The target was a glycosyl transferase from Cyanobacteriota.

Target sequence: MKAFSTITEVGLTGGTPRYPEKELRDKFNLTKPRERTILLTFGGLGLQAIPYDNLSLFPAWDFITFDRHAPDIDNLIKIRDNHYRPVDFMPLSGKVISKPGYSTFAEALRLDVPIVSLTREDFAESPLLLEGIKNHSWHQILNPVDFFRGNWCFLQESLKKPRSTAKLAKNGTETIAKKIVEFYQT

Starting minibinder sequence: SERRERLEKAADLFAAIYRETMSEAKKKGNIIEIAELLEQKEIFRKGFKEAGLLDYFDKVMNQ

All structures and binding outcomes described here were computed, and none was tested experimentally.

## Trial 1

The starting design, the first baseline, received R6S, F14V, I32A and F48W. In helix 1, Arg6 had hydrogen-bonded to the target's Tyr184 backbone and Phe14 had contacted target Ile176 and Ile180. In helix 2, Ile32 had touched a target patch including Leu109 and Leu168, and Phe48 had met target Phe4. Predicted affinity fell sharply. No reliable pose emerged; shrinking two hydrophobic side chains may have contributed, but no substitution was isolated.

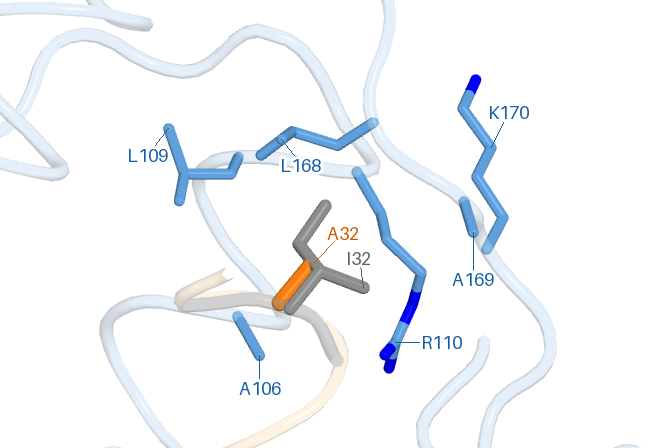
I32A near target Leu109, Arg110 and Leu168, with the old side chain gray, the new one orange and target residues blue. Only one of the repeated predictions is pictured each time, with dashes for its possible hydrogen bonds; some don't hold up in repeat predictions, and the text doesn't count them.

## Trial 2

E33I replaced a helix 2 glutamate that grazed target Ala169 and Asn171. Relative to the baseline, it did essentially nothing to predicted binding and was not retained. Ile33 rested on target Gly172, while binder Ala51 left target Met1, suggesting little net gain in packing.

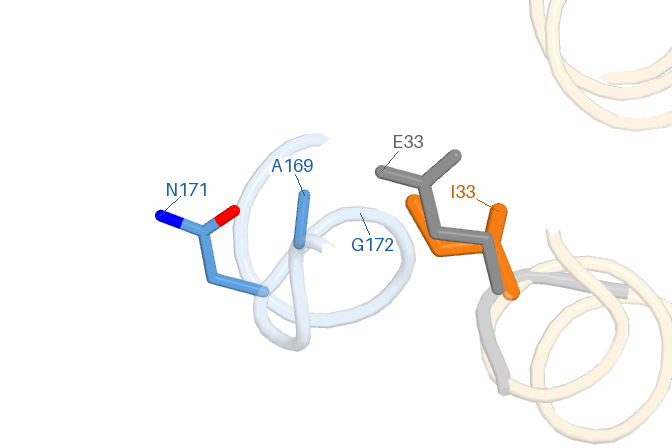
E33I beside target Ala169, Asn171 and Gly172.

## Trial 3

R6S was combined with K26M, N30Y and I34V. Besides Arg6's hydrogen bond, these positions had supplied Lys26's salt bridge to target Glu125, loop residue Asn30's contact with target Leu168, and Ile34's with target Tyr102. When they were introduced, modelled binding was greatly weakened. The binder could not be placed confidently, leaving the cause unresolved.

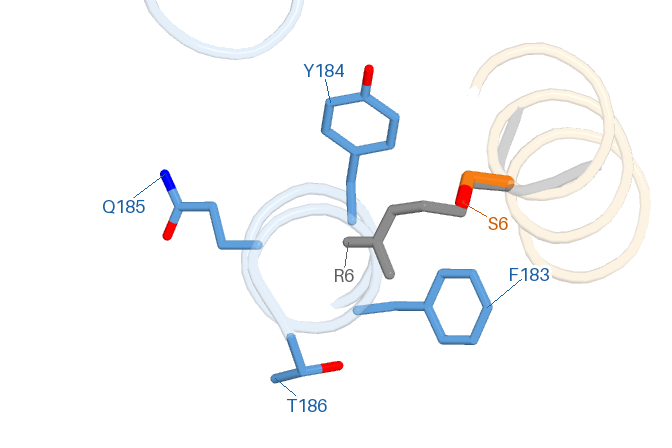
R6S near target Phe183 and Tyr184, with the variant laid onto the baseline pose.

## Trial 4

F48L shrank the helix 2 residue lying against target Phe4. With it, predicted binding held steady, and the baseline was kept. Leu48 had no persistent contact, and binder Arg6, Lys9 and Ala10 lost theirs. Binder Tyr18 and Gln40 gained contacts around target Ile176, which may have compensated.

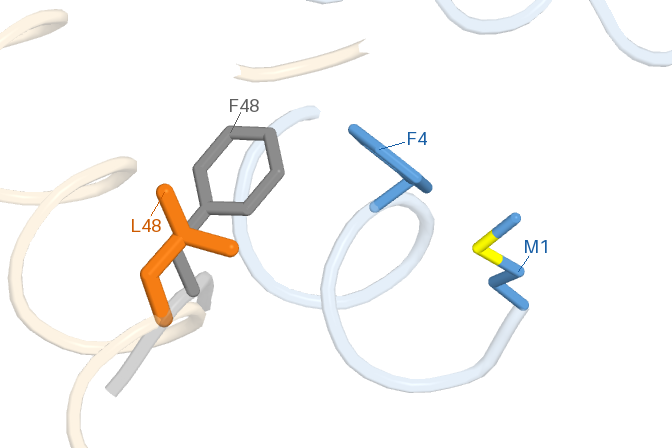
F48L with target Met1 and Phe4.

## Trial 5

L13M, N30D, I31L and Q40A were tested together. Leu13 had contacted target Ile180 and Phe183, Asn30 target Leu168, and Gln40 target Thr173. Ile31, at the start of helix 2, had nestled among target Tyr102, Phe105, Leu109, Leu129 and Gly132. The variant's expected affinity dropped steeply. It gave no dependable pose, so the loss could not be assigned to one substitution.

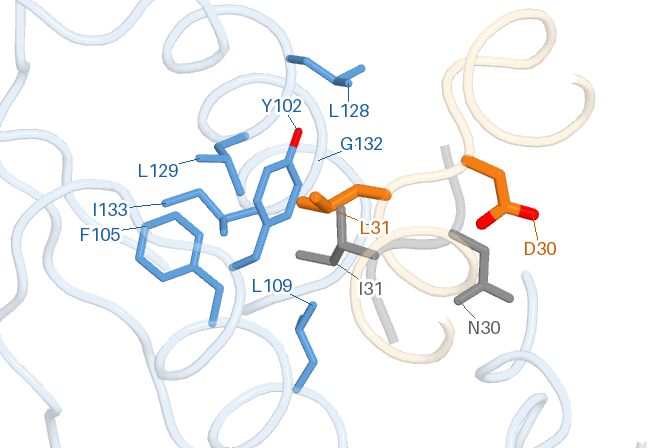
I31L and N30D near target Tyr102, Phe105, Leu109 and Leu129.

## Trial 6

I17G removed a helix 1 side chain that lay against target Ile176 and Lys179. Its effect was to reduce predicted binding severely. No convincing complex was obtained. Glycine offers no side chain for packing and favors helices poorly, and either could explain the loss.

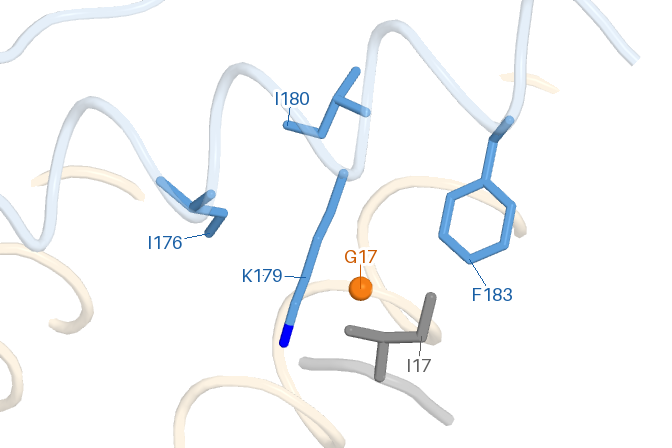
I17G facing target Ile176, Lys179, Ile180 and Phe183.

## Trial 7

I31D altered the isoleucine seated among target Tyr102, Phe105, Leu109, Leu129 and Gly132. When it entered the baseline, computed binding was much weakened. The binder found no well-defined position, probably because burying a carboxylate in this nonpolar pocket is costly.

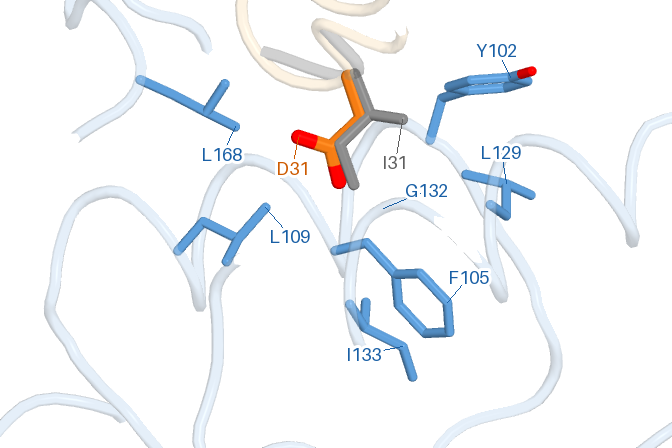
I31D among target Tyr102, Phe105, Leu109 and Leu129, with the variant laid onto the baseline pose.

## Trial 8

R6L, L13Q, I31F and E39H changed Arg6's link to target Tyr184, the hydrophobic contacts of Leu13 and Ile31, and a helix 2 glutamate that brushed target Thr13 and Gly14. With these, predicted binding weakened drastically. The pose was indeterminate. Glutamine may have been too polar or phenylalanine too bulky, although neither was tested alone.

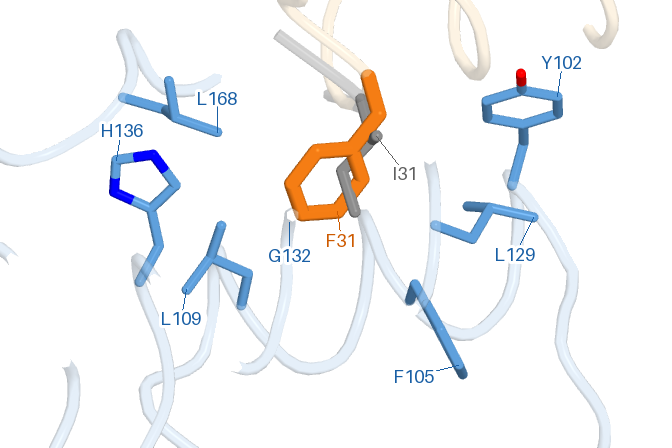
I31F near target Tyr102, Phe105, Leu109 and His136.

## Trial 9

R6N accompanied E36R, L38F and I43L in helix 2. Arg6 had bonded to target Tyr184, Glu36 had formed a salt bridge with target Arg110, and Leu38 and Ile43 had touched target Tyr102 and Ile7, respectively. The variant's predicted affinity fell. Asn6 lost the hydrogen bond, Phe38 additionally reached target Glu125, and Leu43 moved to target Val10. Arg36 bonded to the target's Thr173 backbone, but losing the salt bridge and placing a positive charge near Arg110 plausibly contributed to the decline.

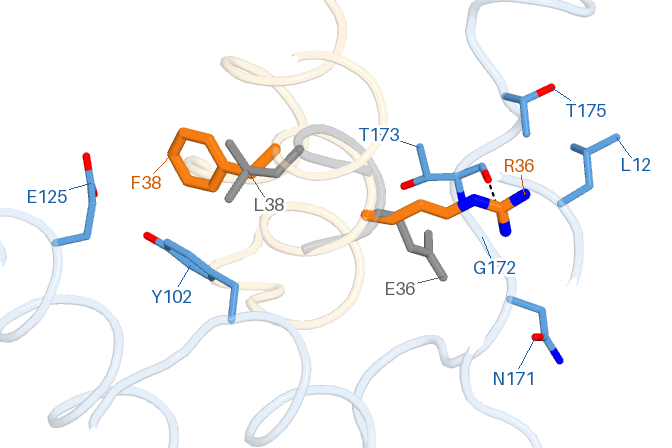
E36R and L38F with target Tyr102, Glu125 and Thr173.

## Trial 10

I17A shortened the helix 1 side chain contacting target Ile176 and Lys179. It improved predicted binding, and the variant became the baseline. The pose shifted: Ala17 met target Lys179, Ile180 and Phe183, while binder Leu13, Ala16 and Tyr18 gained contacts with target Tyr184, Phe183 and Ile176, respectively. Binder Arg6, Lys9 and Ala10 disengaged. Alanine probably let the helix settle more favorably while providing the methyl group and helical stability that glycine lacked.

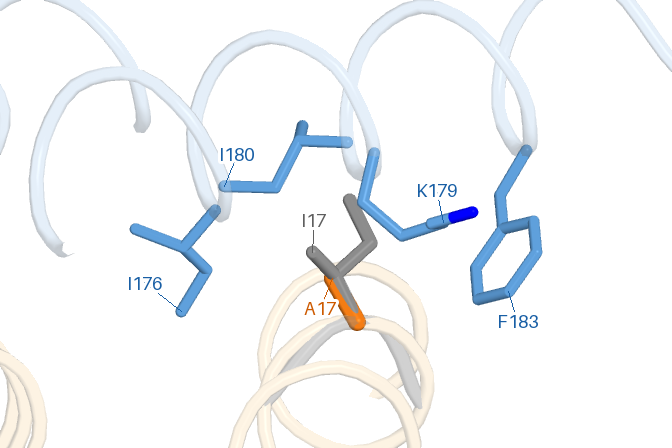
I17A against target Lys179, Ile180 and Phe183, with the old binder laid onto the new pose.

## Trial 11

E33I was retested on this baseline, where Glu33 lay against target Ala169 and Gly172. With it, modelled binding weakened greatly, and it was discarded. Ile33 kept both contacts. Binder Thr21, Glu36 and Glu39 lost interactions, but Ala17 and Ile31 gained others, so the contacts did not readily explain so large a loss.

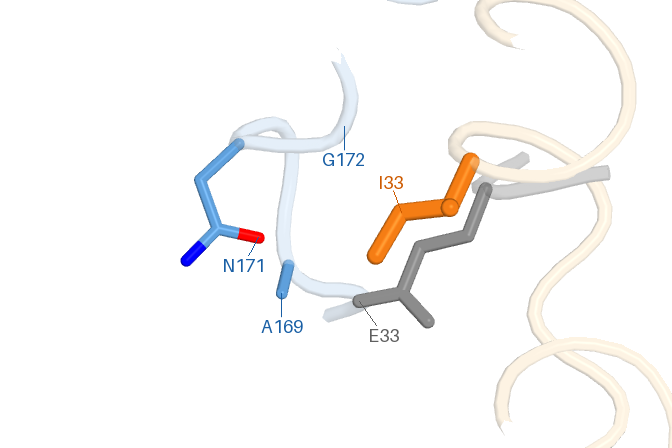
E33I near target Ala169, Asn171 and Gly172.

## Trial 12

L13V, G29L, E33I and Q40I were combined. Leu13 had touched target Phe183 and Tyr184, loop residue Gly29 had no lasting partner, and Glu33 had met target Ala169 and Gly172. Gln40 had contacted target Thr173 and hydrogen-bonded to the target's Gly11 backbone. Predicted affinity rose, and all four were carried forward.

In a shifted pose, Val13 added target Ile180, Leu29 reached target Leu128 and Glu131, and Ile40 lay against target Ile7, Leu12 and Thr173. Ile33 kept the same partners. Broader nonpolar packing was a likely cause, though no substitution could be credited individually. The effect of E33I appeared to depend on its background.

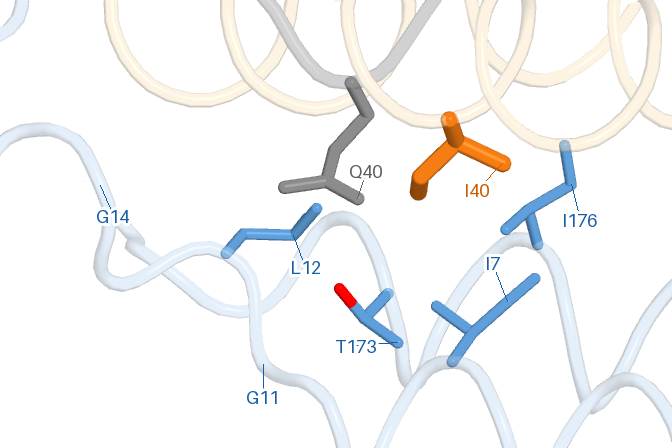
Q40I among target Ile7, Leu12 and Thr173.

## Trial 13

E36D shortened a helix 2 glutamate that now touched target Leu12 and hydrogen-bonded to the target's Gly172 backbone. Relative to the baseline, it improved computed binding and was adopted. Asp36 kept both interactions, packed against Gly172 and restored the salt bridge with target Arg110. Binder Lys28 also gained a backbone hydrogen bond to target His136. The shorter side chain apparently positioned the charge better in this pose.

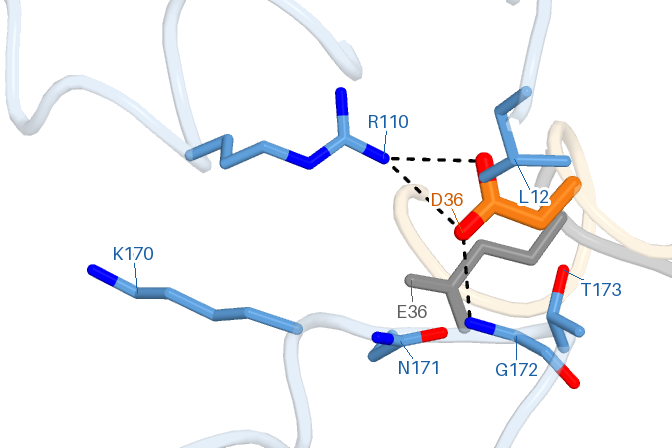
E36D with target Leu12, Arg110 and Gly172.

## Trial 14

E20K, N30K, I31G and E39R were applied together. Glu20 in helix 1 had paired with target Lys179, Asn30 had bonded to the target's Ala169 backbone, Ile31 had filled its pocket, and Glu39 had bonded to target Thr13. When these were introduced, predicted binding was severely weakened. No credible pose remained. Emptying the pocket and reversing the charge opposite Lys179 were both plausible causes.

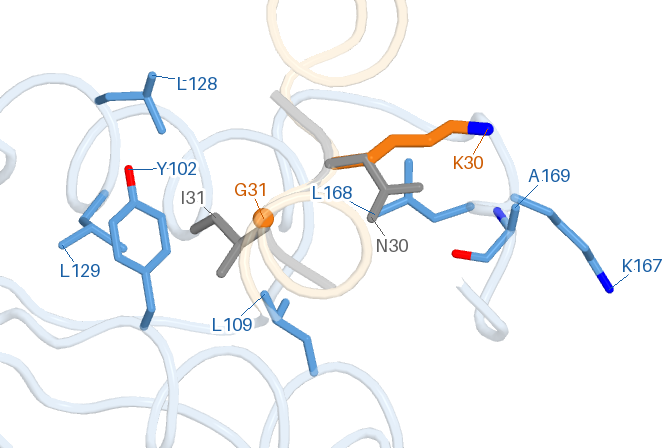
I31G and N30K near target Leu109, Leu129 and Leu168, with the variant laid onto the baseline pose.

## Trial 15

L29V trimmed the loop residue resting on target Glu131 and Gly132. With it, expected binding held steady, and Leu29 was retained. Valine preserved both contacts and also touched target Leu128, suggesting that either aliphatic side chain could cover this surface.

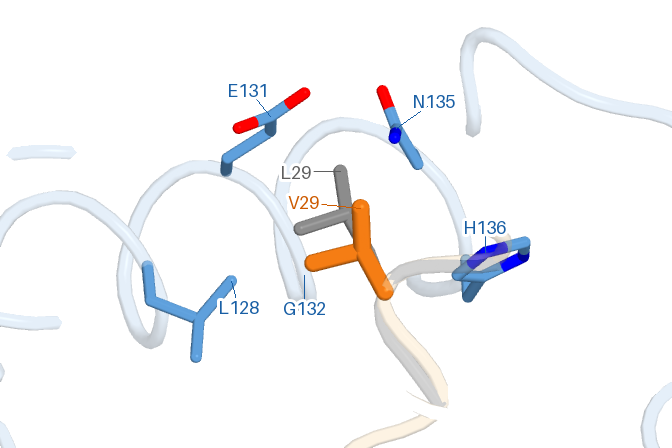
L29V beside target Leu128, Glu131 and Gly132.

## Trial 16

E20D, E24D and K28R in helix 1 were combined with D36L. Both glutamates had formed salt bridges with target Lys179, Lys28 had made a backbone hydrogen bond to target His136, and Asp36 had engaged target Leu12, Arg110 and Gly172. Predicted affinity fell substantially, and the baseline stood. Asp20 and Arg28 preserved the polar interactions, but Asp24 no longer reached Lys179, and Leu36 merely rested on Gly172. The lost salt bridges and hydrogen bond probably mattered, though their effects were not separated.

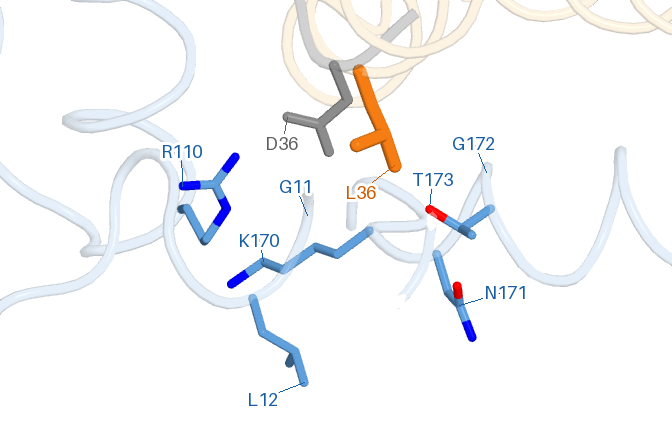
D36L near target Leu12, Arg110 and Gly172.

## Final design and target preferences

The best design came from trial 13 and carried L13V, I17A, G29L, E33I, E36D and Q40I. Its interface was confidently modelled, and its predicted binding was far better than that of the starting design.

Final sequence: SERRERLEKAADVFAAAYRETMSEAKKKLNIIIIADLLEIKEIFRKGFKEAGLLDYFDKVMNQ

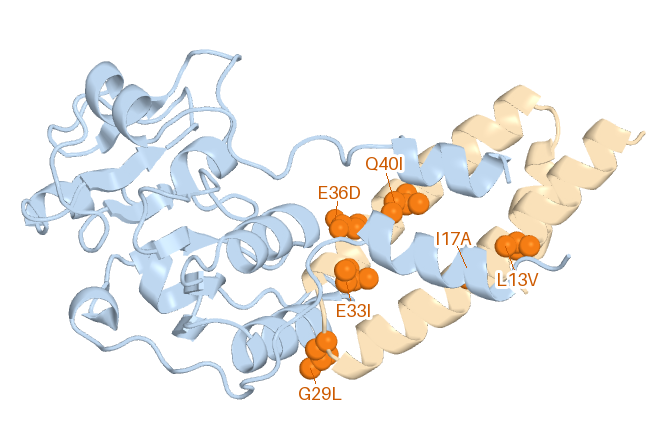
The final complex, with the target pale blue, the binder pale orange and side chains differing from the start as orange spheres.

The predictions favored a hydrophobic core with well-placed acidic residues around it. Binder Ile31 occupied the pocket lined by target Phe105, Leu109 and Leu129. Along helix 1, alanine at position 17 suited target Lys179, Ile180 and Phe183, with Val13, Phe14 and Tyr18 supplying neighboring packing. Position 29 accepted leucine or valine, and Ile40 covered target Leu12 and Thr173. Aspartate was preferred at position 36, opposite target Arg110, while binder Glu20 and Glu24 paired with target Lys179. The original contacts of binder Arg6 and Phe48 appeared dispensable.

The predictions disfavored glycine at position 17, aspartate at 31 and, depending on background, isoleucine at 33. Evidence from combined substitutions also argued, less firmly, against other replacements of Ile31, removing the negative charge at 20 or 36, and shortening Glu24.